# Shaping a nanobody around an aspartate on an HD/PDEase domain

At the end of a helix in this target sits an aspartate, with a glutamate beside it and an exposed loop nearby. The target is an HD/PDEase domain-containing protein from a marine sediment metagenome, and the binder was a nanobody modelled over this acidic patch. Every structure and binding outcome described here was computed, not measured.

Target sequence: MIQVDRARALAQIAHAGQKYGKEDYFEAHVSEVARRVEKATKHVYGSDHVIVAYLHDIVEDTAVTLDHLVDFGFGPEIVKSVDALTRRTGEEYFDYIERVKADDRFAPFVKYCDLEANINRNTKPSLIERNKKALDILHHAMTW

Starting nanobody: EVQLVESGGGLVQAGGSLRLSCVASGIEVSGHILAWYRQPPGNERDWVATIKVRAIYYADSVKGRFTVSRDNAKNTLYLQMNSLEPEDTATYYCWDKPNDIWGQGTLVTVSS

Here is the predicted structure of the unmutated complex.
């Protein structure tokens, strides 16, 4: 899957030096989300969910922009879902979750897996509770 | 105990400068995305600046006057505030994005 390999390579370079605690952010989080998405979508969906998973934090956390993703050759539905996954500065968290939920392509499923990965690592009770509430919101949207 | 502790706030005259520090303990913040926010008296918390691995972003209201930096060896985030105005009066907070942890804040009062 050439486009998956391109998304992985871009995310690895863009997140280089970023950490999640003591761990490398790309390896510990971005790759883990992509693995969860791949496991869950294998034999059900194409590879675009996995592409979005690799790219899901790239605009939010790095200097990569949506226009860069277009120039790199990612399709408009991928770019739209990455945009939906990108929380804006000052955006209230549950307003952001509702915007993710409204994406009719890849963002809700990828965010669901992202939240599961974060909850598995979280130690702060209020963050776990916030993330569990977000999972519930997205789960209801995905029961189809 | 995991915490972020801001310091360096105080009373300063308009046109003056202050340097705020945010020291992390119980977690390492090297390579983390970190931010400064401020809450003016009686108002909502406003974004001030964000430091990422290879980029720093500033709110328009502080651009050119405030500078963010970090010292990974000291596990510390800094905010250098120059040309302070009364409108900069606020409690300043640091935020560690991956853990969603806030400091308790440090008060900056800018008098005319």
């Amino acid at each position: 899957m050439i486009q998956v390999d391109r998304a992985r390579a871009l995310a690895q370079i863009a997140h280089a030096g970023q950490k999640y605690g003591k761990e490398d952010y790309f390896e510990a989080h971005v790759s883990e989300v992509a693995r969860r998405v791949e496991k869950a979508t294998k034999h059900v969906y194409g590879s675009d969910h996995v592409i979005v998973a690799y790219l899901h934090d790239i605009v939010e956390d790095t200097a990569v922009t949506l226009d860069h993703l277009v120039d790199f050759g990612f399709g408009p539905e991928i770019v739209k879902s990455v945009d939906a996954l990108t929380r804006r500065t000052g955006e209230e968290y549950f307003d952001y979750i509702e915007r993710v939920k409204a994406d009719d392509r890849f963002a809700p499923f990828v965010k669901y897996c992202d939240l599961e990965a974060n909850i598995n690592r979280n130690t702060k009770p209020s963050l776990i509770e916030r993330n569990k509430k977000a999972l519930d919101i997205l789960h209801h949207a995905m029961t189809w | 105990e995991v915490q972020l502790v801001e310091s360096g706030g105080g009373l300063v005259q308009a046109g003056g400068s202050l340097r705020l520090s945010c020291v992390a303990s119980g977690i390492e913040v090297s390579g983390h995305i970190l931010a400064w926010y401020r809450q003016p008296p009686g108002n909502e918390r406003d974004w001030v600046a964000t430091i990422k691995v290879r980029a720093i972003y500033y709110a328009d209201s502080v651009k050119g006057r405030f500078t963010v930096s970090r010292d990974n060896a000291k596990n510390t985030l800094y905010l250098q505030m120059n040309s302070l105005e009364p409108e900069d009066t606020a409690t300043y907070y640091c935020w560690d994005k991956p853990n969603d942890i806030w400091g308790q804040g440090t008060l900056v009062t800018v008098s005319s």

Residues are numbered sequentially along each chain, without an antibody numbering scheme. The aspartate is the target's Asp61, and all three of the nanobody's binding loops, CDR1, CDR2 and CDR3, reached it in the starting model. Each design was made from the running best, initially the starting nanobody, and compared with it.

## The lysines facing Glu60 and Asp61

The Lys52→His variant in CDR2 was compared with the running best, and its predicted binding was judged far worse. Lys52 had rested against the target's Asp61 and donated a hydrogen bond to the Glu60 backbone. With histidine, the nanobody could not be placed reliably on the target. Histidine is shorter and usually neutral, so it probably offered neither the reach nor the charge that suited this patch. Lys52 stayed.

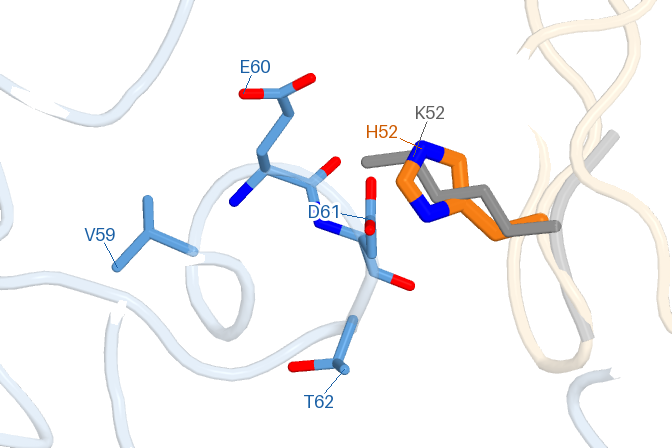
Lys52→His beside target Val59, Glu60, Asp61 and Thr62, with the old side chain in gray, the new one in orange and target residues in blue. Throughout, dashed lines are the polar contacts of just the one model drawn; the text follows the consensus of the predictions, so the two can differ.

Lys97→Ile, in CDR3, appeared to impair predicted binding severely. Lys97 had lain along the target's Glu60 and formed salt bridges with both Glu60 and Asp61. The variant had no dependable binding geometry. A branched hydrocarbon cannot pair with carboxylates, which is the likely reason, and the lysine was kept.

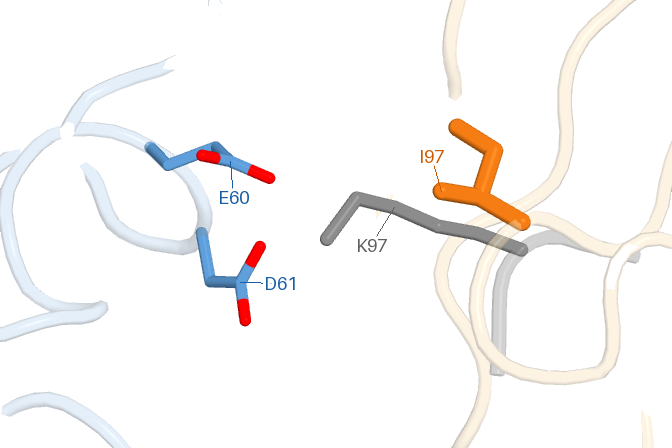
Lys97→Ile near target Glu60 and Asp61, with the variant laid onto the earlier design's pose.

## CDR1 and the backbone of Lys19

When Gly31→Ala was introduced, what we saw in the prediction was much looser binding. Gly31 had made a backbone-to-backbone hydrogen bond with the target's Lys19, and one added methyl group left the whole docking uncertain. Such a close approach may leave no room for a side chain, or may need a backbone shape that only glycine adopts easily.

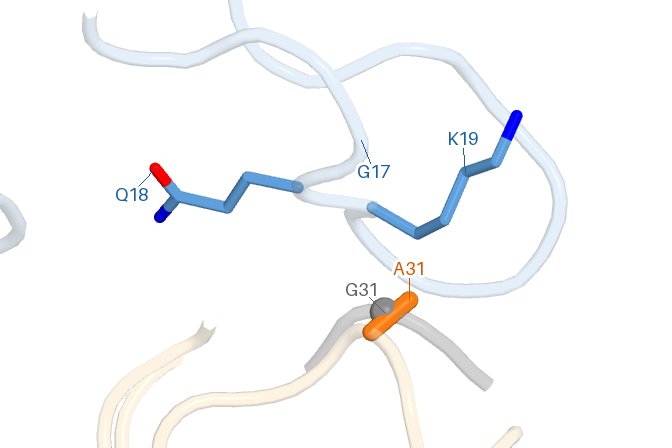
Gly31→Ala beside target Gly17, Gln18 and Lys19.

With Gly31→Asn, the binder was expected to bind far less tightly. Again no convincing complex emerged in which to look for the bond to the target's Lys19. Asparagine is polar and tolerates some of glycine's unusual backbone angles, so this result and the alanine one together suggested a shortage of space. Gly31 remained.

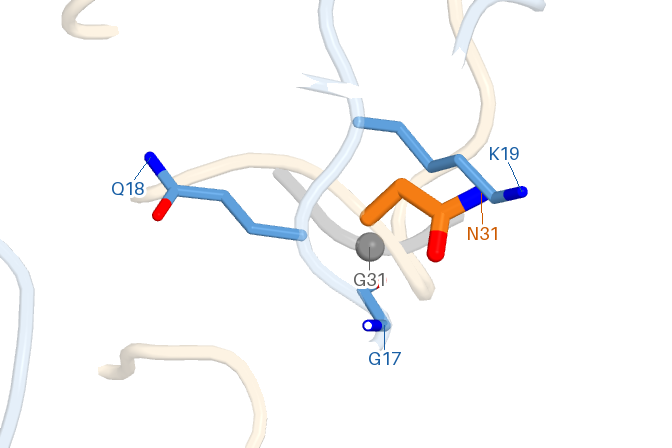
Gly31→Asn near target Gly17, Gln18 and Lys19, with the variant laid onto the earlier design's pose.

## CDR1 and CDR2 between the target's loops

Once the binder acquired Tyr57→Gln, the complex was predicted to be far more stable. Tyr57, in CDR2, had only grazed the target's Thr62 and Ala63, and glutamine made no lasting contact at all.

The changes lay elsewhere. The binder's Ile33 now met the target's Gln18, Lys52 hydrogen-bonded to the backbone of target Val59, and Val53 gained a backbone-to-backbone bond with target Asp61. Meanwhile, the binder's Glu28 and Val53 lost touch with target Lys22 and Gly17, respectively. Removing a bulky ring at the rim may have let CDR2 settle more closely against the target's backbone. This design became the running best.

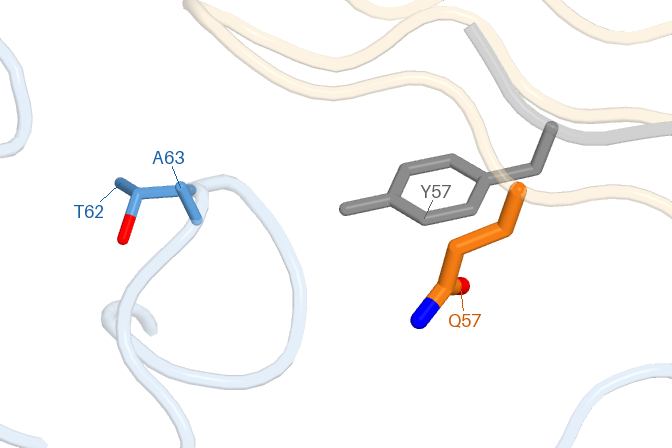
Tyr57→Gln beside target Thr62 and Ala63.

The His32→Tyr variant was set against that design, and its computed binding was judged better. Like histidine, tyrosine leaned on the target's Lys19 and hydrogen-bonded to the Gly21 backbone. In CDR3, Pro98 lost its packing with target Tyr20, as did Asp100 with target Leu127. These contacts did not explain the gain, though the longer ring may have made the same interactions with better geometry. Tyr32 was carried forward.

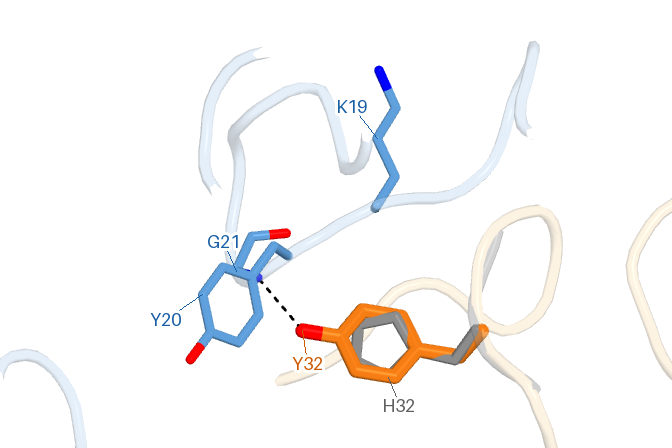
His32→Tyr beside target Lys19, Tyr20 and Gly21.

Together, Ile33→Thr and Gln57→Glu appeared to impair binding in the model. Ile33 had nestled against the target's Gln18 and Asp61, whereas threonine only brushed Asp61. Position 57 still had no steady partner. The binder's Val53 regained target Gly17 but lost Thr62 and its backbone bond to Asp61, and Arg54 lost its bond to the backbone of target Ala14.

Reduced packing at 33 could have been responsible, as could a new negative charge near an acidic site. The two effects could not be separated, and neither substitution was kept.

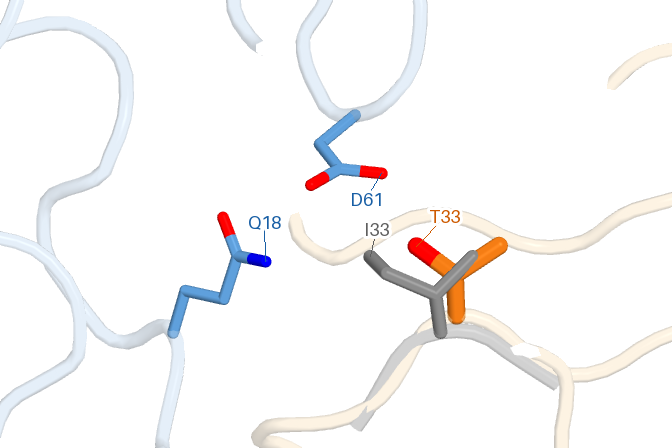
Ile33→Thr beside target Gln18 and Asp61.

Introducing Val53→Asn with Ile101→Glu gave much looser predicted binding. Val53 had fitted against the target's Gln18 and Thr62 while its backbone paired with those of Asp61 and Ala63. Ile101, in CDR3, had rested on target Lys124. The variant found no reliable placement. Both substitutions made a hydrophobic contact residue polar, and either might have caused the loss, so the running best stood.

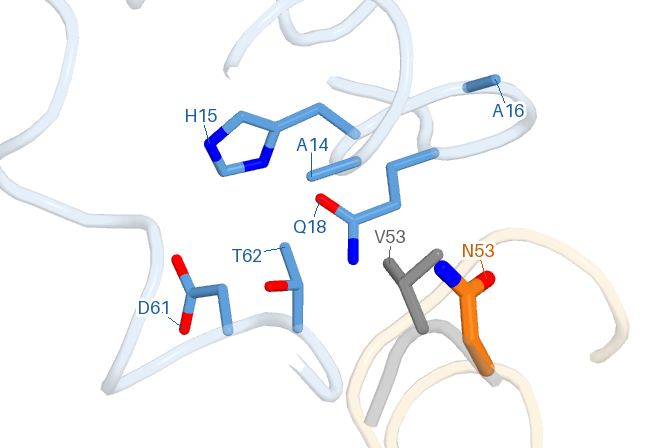
Val53→Asn among target Ala14, His15, Ala16, Gln18, Asp61 and Thr62.

With Tyr32→Met, the binder was expected to bind less tightly. Methionine kept neither the packing against target Lys19 nor the hydrogen bond to Gly21, and the binder's Ile101 also slipped off target Lys124. A flexible chain with no hydrogen-bond donor seemed a poor replacement for a polar ring. Tyr32 stayed.

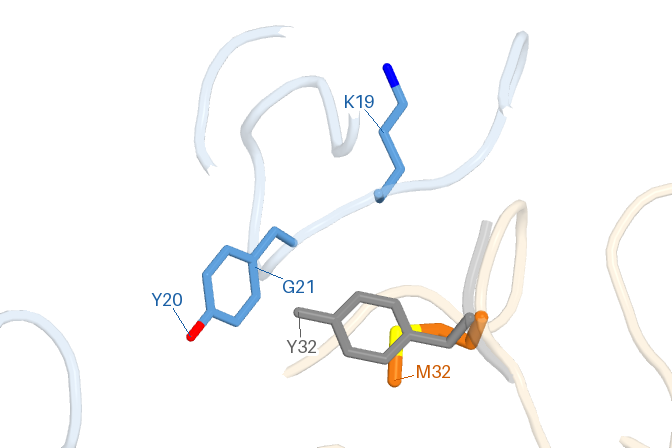
Tyr32→Met beside target Lys19, Tyr20 and Gly21.

When the binder acquired Val53→Pro and Asn99→Val, the modelled complex was far less stable. No trustworthy arrangement emerged. Proline lacks the amide hydrogen, so it could have disrupted the backbone pairing that Val53 had made with target Asp61 and Ala63. Asn99 had only skimmed target Lys124 and Leu127, but it may have helped shape CDR3, so proline could not take all the blame. Both were dropped.

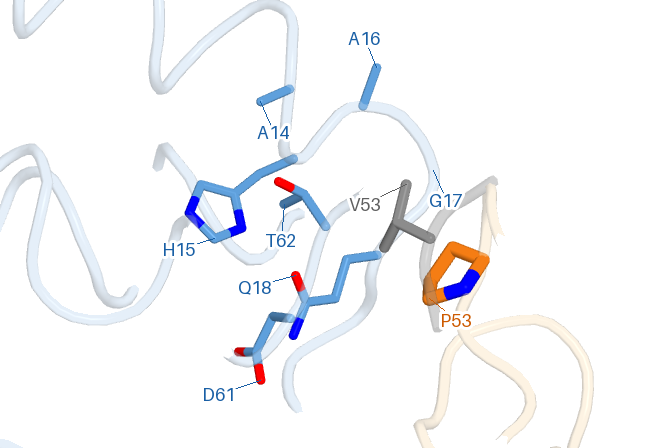
Val53→Pro among target Ala14 through Gln18, Asp61 and Thr62.

The Val53→His variant was weighed against the running best, and its predicted binding was judged far worse. Valine's seat between the target's Gln18 and Thr62 gave way to an uncertain docking. This time position 53 had changed alone, suggesting that a larger, polar ring did not fit where the two backbones met. Valine was retained.

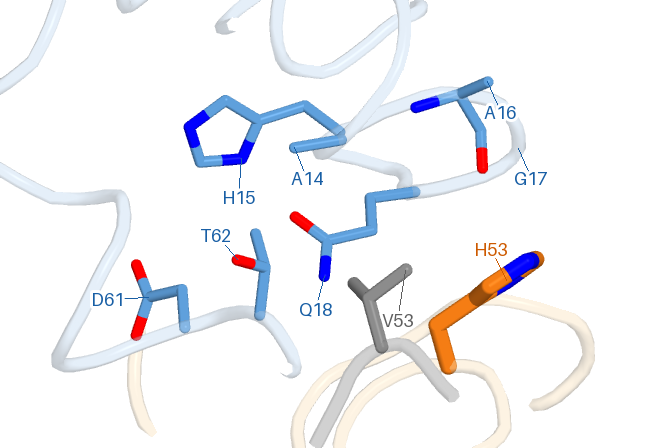
Val53→His among target Ala14 through Gln18, Asp61 and Thr62.

Val53→Leu appeared to impair computed binding. Leucine touched the target's His15 and Gln18 and preserved the backbone bond with Asp61, but gave up Thr62 and the bond with Ala63. The binder's Ile33 also lost target Gln18, and Lys52 lost a hydrogen bond to the backbone of target Thr62. Even one extra carbon seemed to push CDR2 out of position, so Val53 stayed.

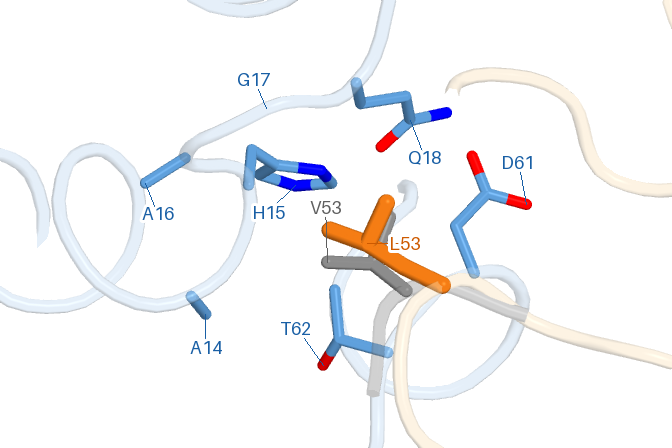
Val53→Leu among target Ala14 through Gln18, Asp61 and Thr62.

## Around the target's Tyr20 and Tyr25

When Ile33→Val and Pro98→Lys were introduced together, what we saw was tighter predicted binding. Pro98 had scarcely reached the target's Leu127. Lysine instead lay against target Tyr20 and Tyr25 and hydrogen-bonded to Tyr25 and Asn118. Val33 kept contact with target Asp61 but not Gln18, and the binder's Lys52 lost its bond to the backbone of target Thr62.

Lysine's long hydrocarbon stem and polar tip plausibly suited these aromatic and polar neighbours, although neither substitution was tested alone. Both entered the running best.

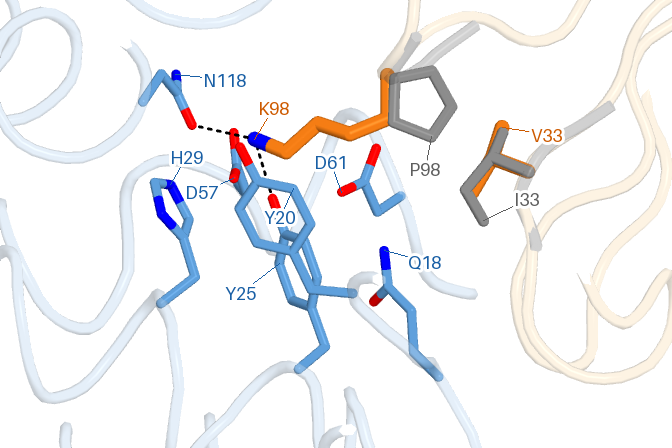
Pro98→Lys and Ile33→Val with target Gln18, Tyr20, Tyr25, Asp61 and Asn118.

With Tyr32→Trp, the binder was expected to bind less tightly. Tryptophan spread across target Lys19, Tyr20 and Gly21 but lost the hydrogen bond to Gly21. The binder's Lys98 traded its contacts with target Tyr20 and Asn118 for salt bridges to Asp57 and Asp61, while Lys97 lost its own bridge to Asp61. As with methionine, the missing bond to Gly21 may have mattered, and a broader ring did not make up for it. Tyr32 was kept.

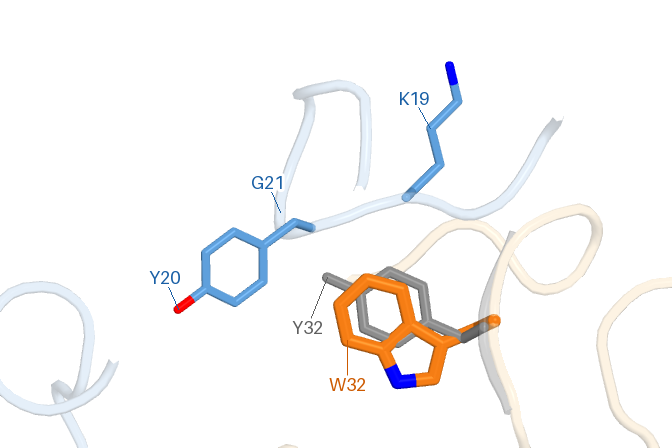
Tyr32→Trp beside target Lys19, Tyr20 and Gly21.

## The helix end near Ala14

Once the binder acquired Arg54→Leu, the complex was predicted to be less stable. Arg54 had donated hydrogen bonds to the backbone of target Ile13, Ala14 and Ala16, where a helix ends and leaves carbonyl oxygens available. Leucine merely grazed target Ala63, and its neighbour Val53 lost target Thr62 and the backbone bond to Ala63. Arginine probably both capped the helix and steadied CDR2, and it remained in place.

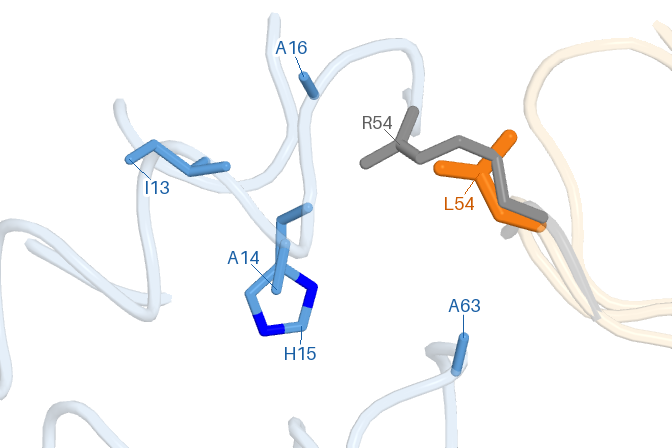
Arg54→Leu near target Ile13 through Ala16 and Ala63.

## CDR3 from Arg130 to Asn118

The Asp100→Tyr variant was compared with the running best, and its modelled binding was judged far worse. Asp100 had formed a salt bridge with the target's Arg130. Tyrosine kept the backbone hydrogen bond to target Lys124, lay against Leu127 and Arg130, and even hydrogen-bonded to Arg130. The added contact apparently could not replace the charge pair, so Asp100 stayed.

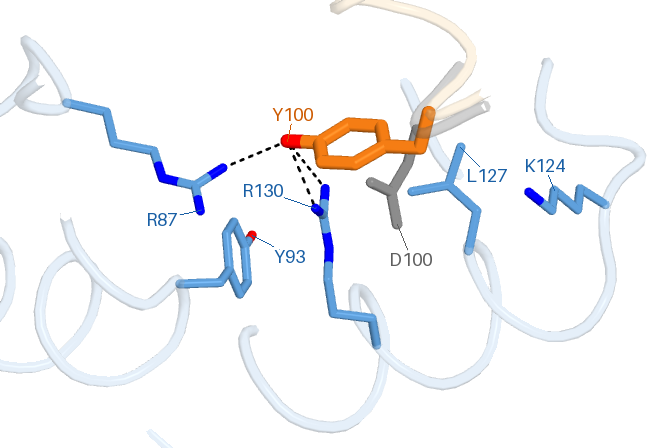
Asp100→Tyr with target Arg87, Tyr93, Lys124, Leu127 and Arg130.

Lys98→Gln appeared to have essentially no effect on predicted binding. Glutamine still rested on the target's Tyr20, but lost the contacts with Tyr25 and Asn118. This suggested that lysine's charge and hydrogen bonds added little overall, perhaps because polar groups must shed water to bind. With no clear gain, Lys98 was retained.

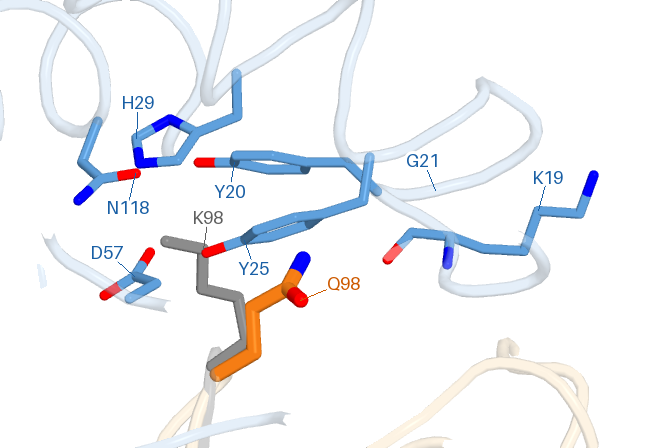
Lys98→Gln with target Tyr20, Tyr25, His29, Asp57 and Asn118.

Introducing Lys98→Tyr gave looser binding in the prediction. The new ring packed against target Tyr20 and Tyr25 and hydrogen-bonded to Tyr20 and Asn118, so the contacts offered no obvious explanation. A rigid ring may have been harder to accommodate than the flexible chains of lysine and glutamine. The substitution was not kept.

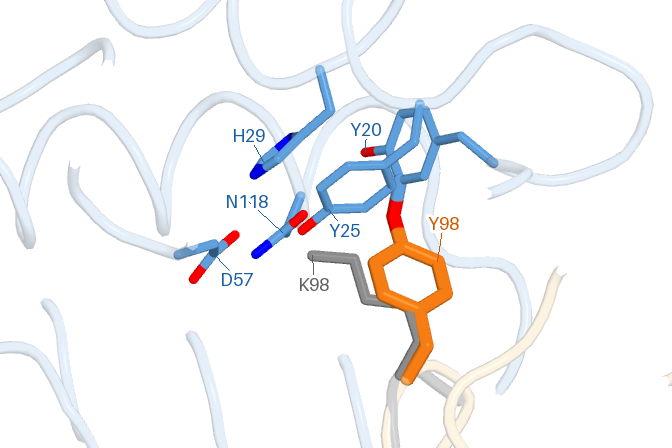
Lys98→Tyr with target Tyr20, Tyr25, His29, Asp57 and Asn118.

## The interface as a whole

The best design overall carried His32→Tyr, Ile33→Val, Tyr57→Gln and Pro98→Lys. It was predicted to bind far better than the starting nanobody, with a confidently modelled interface.

Final nanobody: EVQLVESGGGLVQAGGSLRLSCVASGIEVSGYVLAWYRQPPGNERDWVATIKVRAIQYADSVKGRFTVSRDNAKNTLYLQMNSLEPEDTATYYCWDKKNDIWGQGTLVTVSS

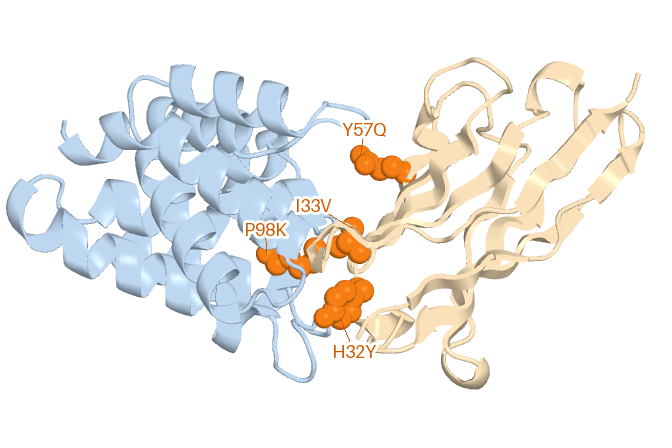
The final complex, with the target in pale blue, the binder in pale orange and side chains that differ from the start as orange spheres.

The predictions favored a binder that matched the target's charges. Lys52 and Lys97 faced the target's Glu60 and Asp61, and Asp100 paired with its Arg130. They also favored close hydrogen bonding to exposed target backbone. That called for glycine at 31, a hydrogen-bonding ring at 32 (tyrosine did best), a compact valine at 53 and an arginine at 54 to reach the helix end.

Around that core, the favored designs had isoleucine or valine at 33, glutamine instead of tyrosine at 57, and a flexible lysine or glutamine at 98 against the target's Tyr20. The framework's Tyr37 and Trp47 contacted target Gly90 and Thr89, but were never varied.

The changes to avoid, by these predictions, were removing those charges, adding a side chain at 31, enlarging 53, giving up the bond from 32 to target Gly21, and placing tyrosine at 98 or 100. On this surface, matched charge and a close backbone fit seemed to count for more than extra contact from bulky side chains.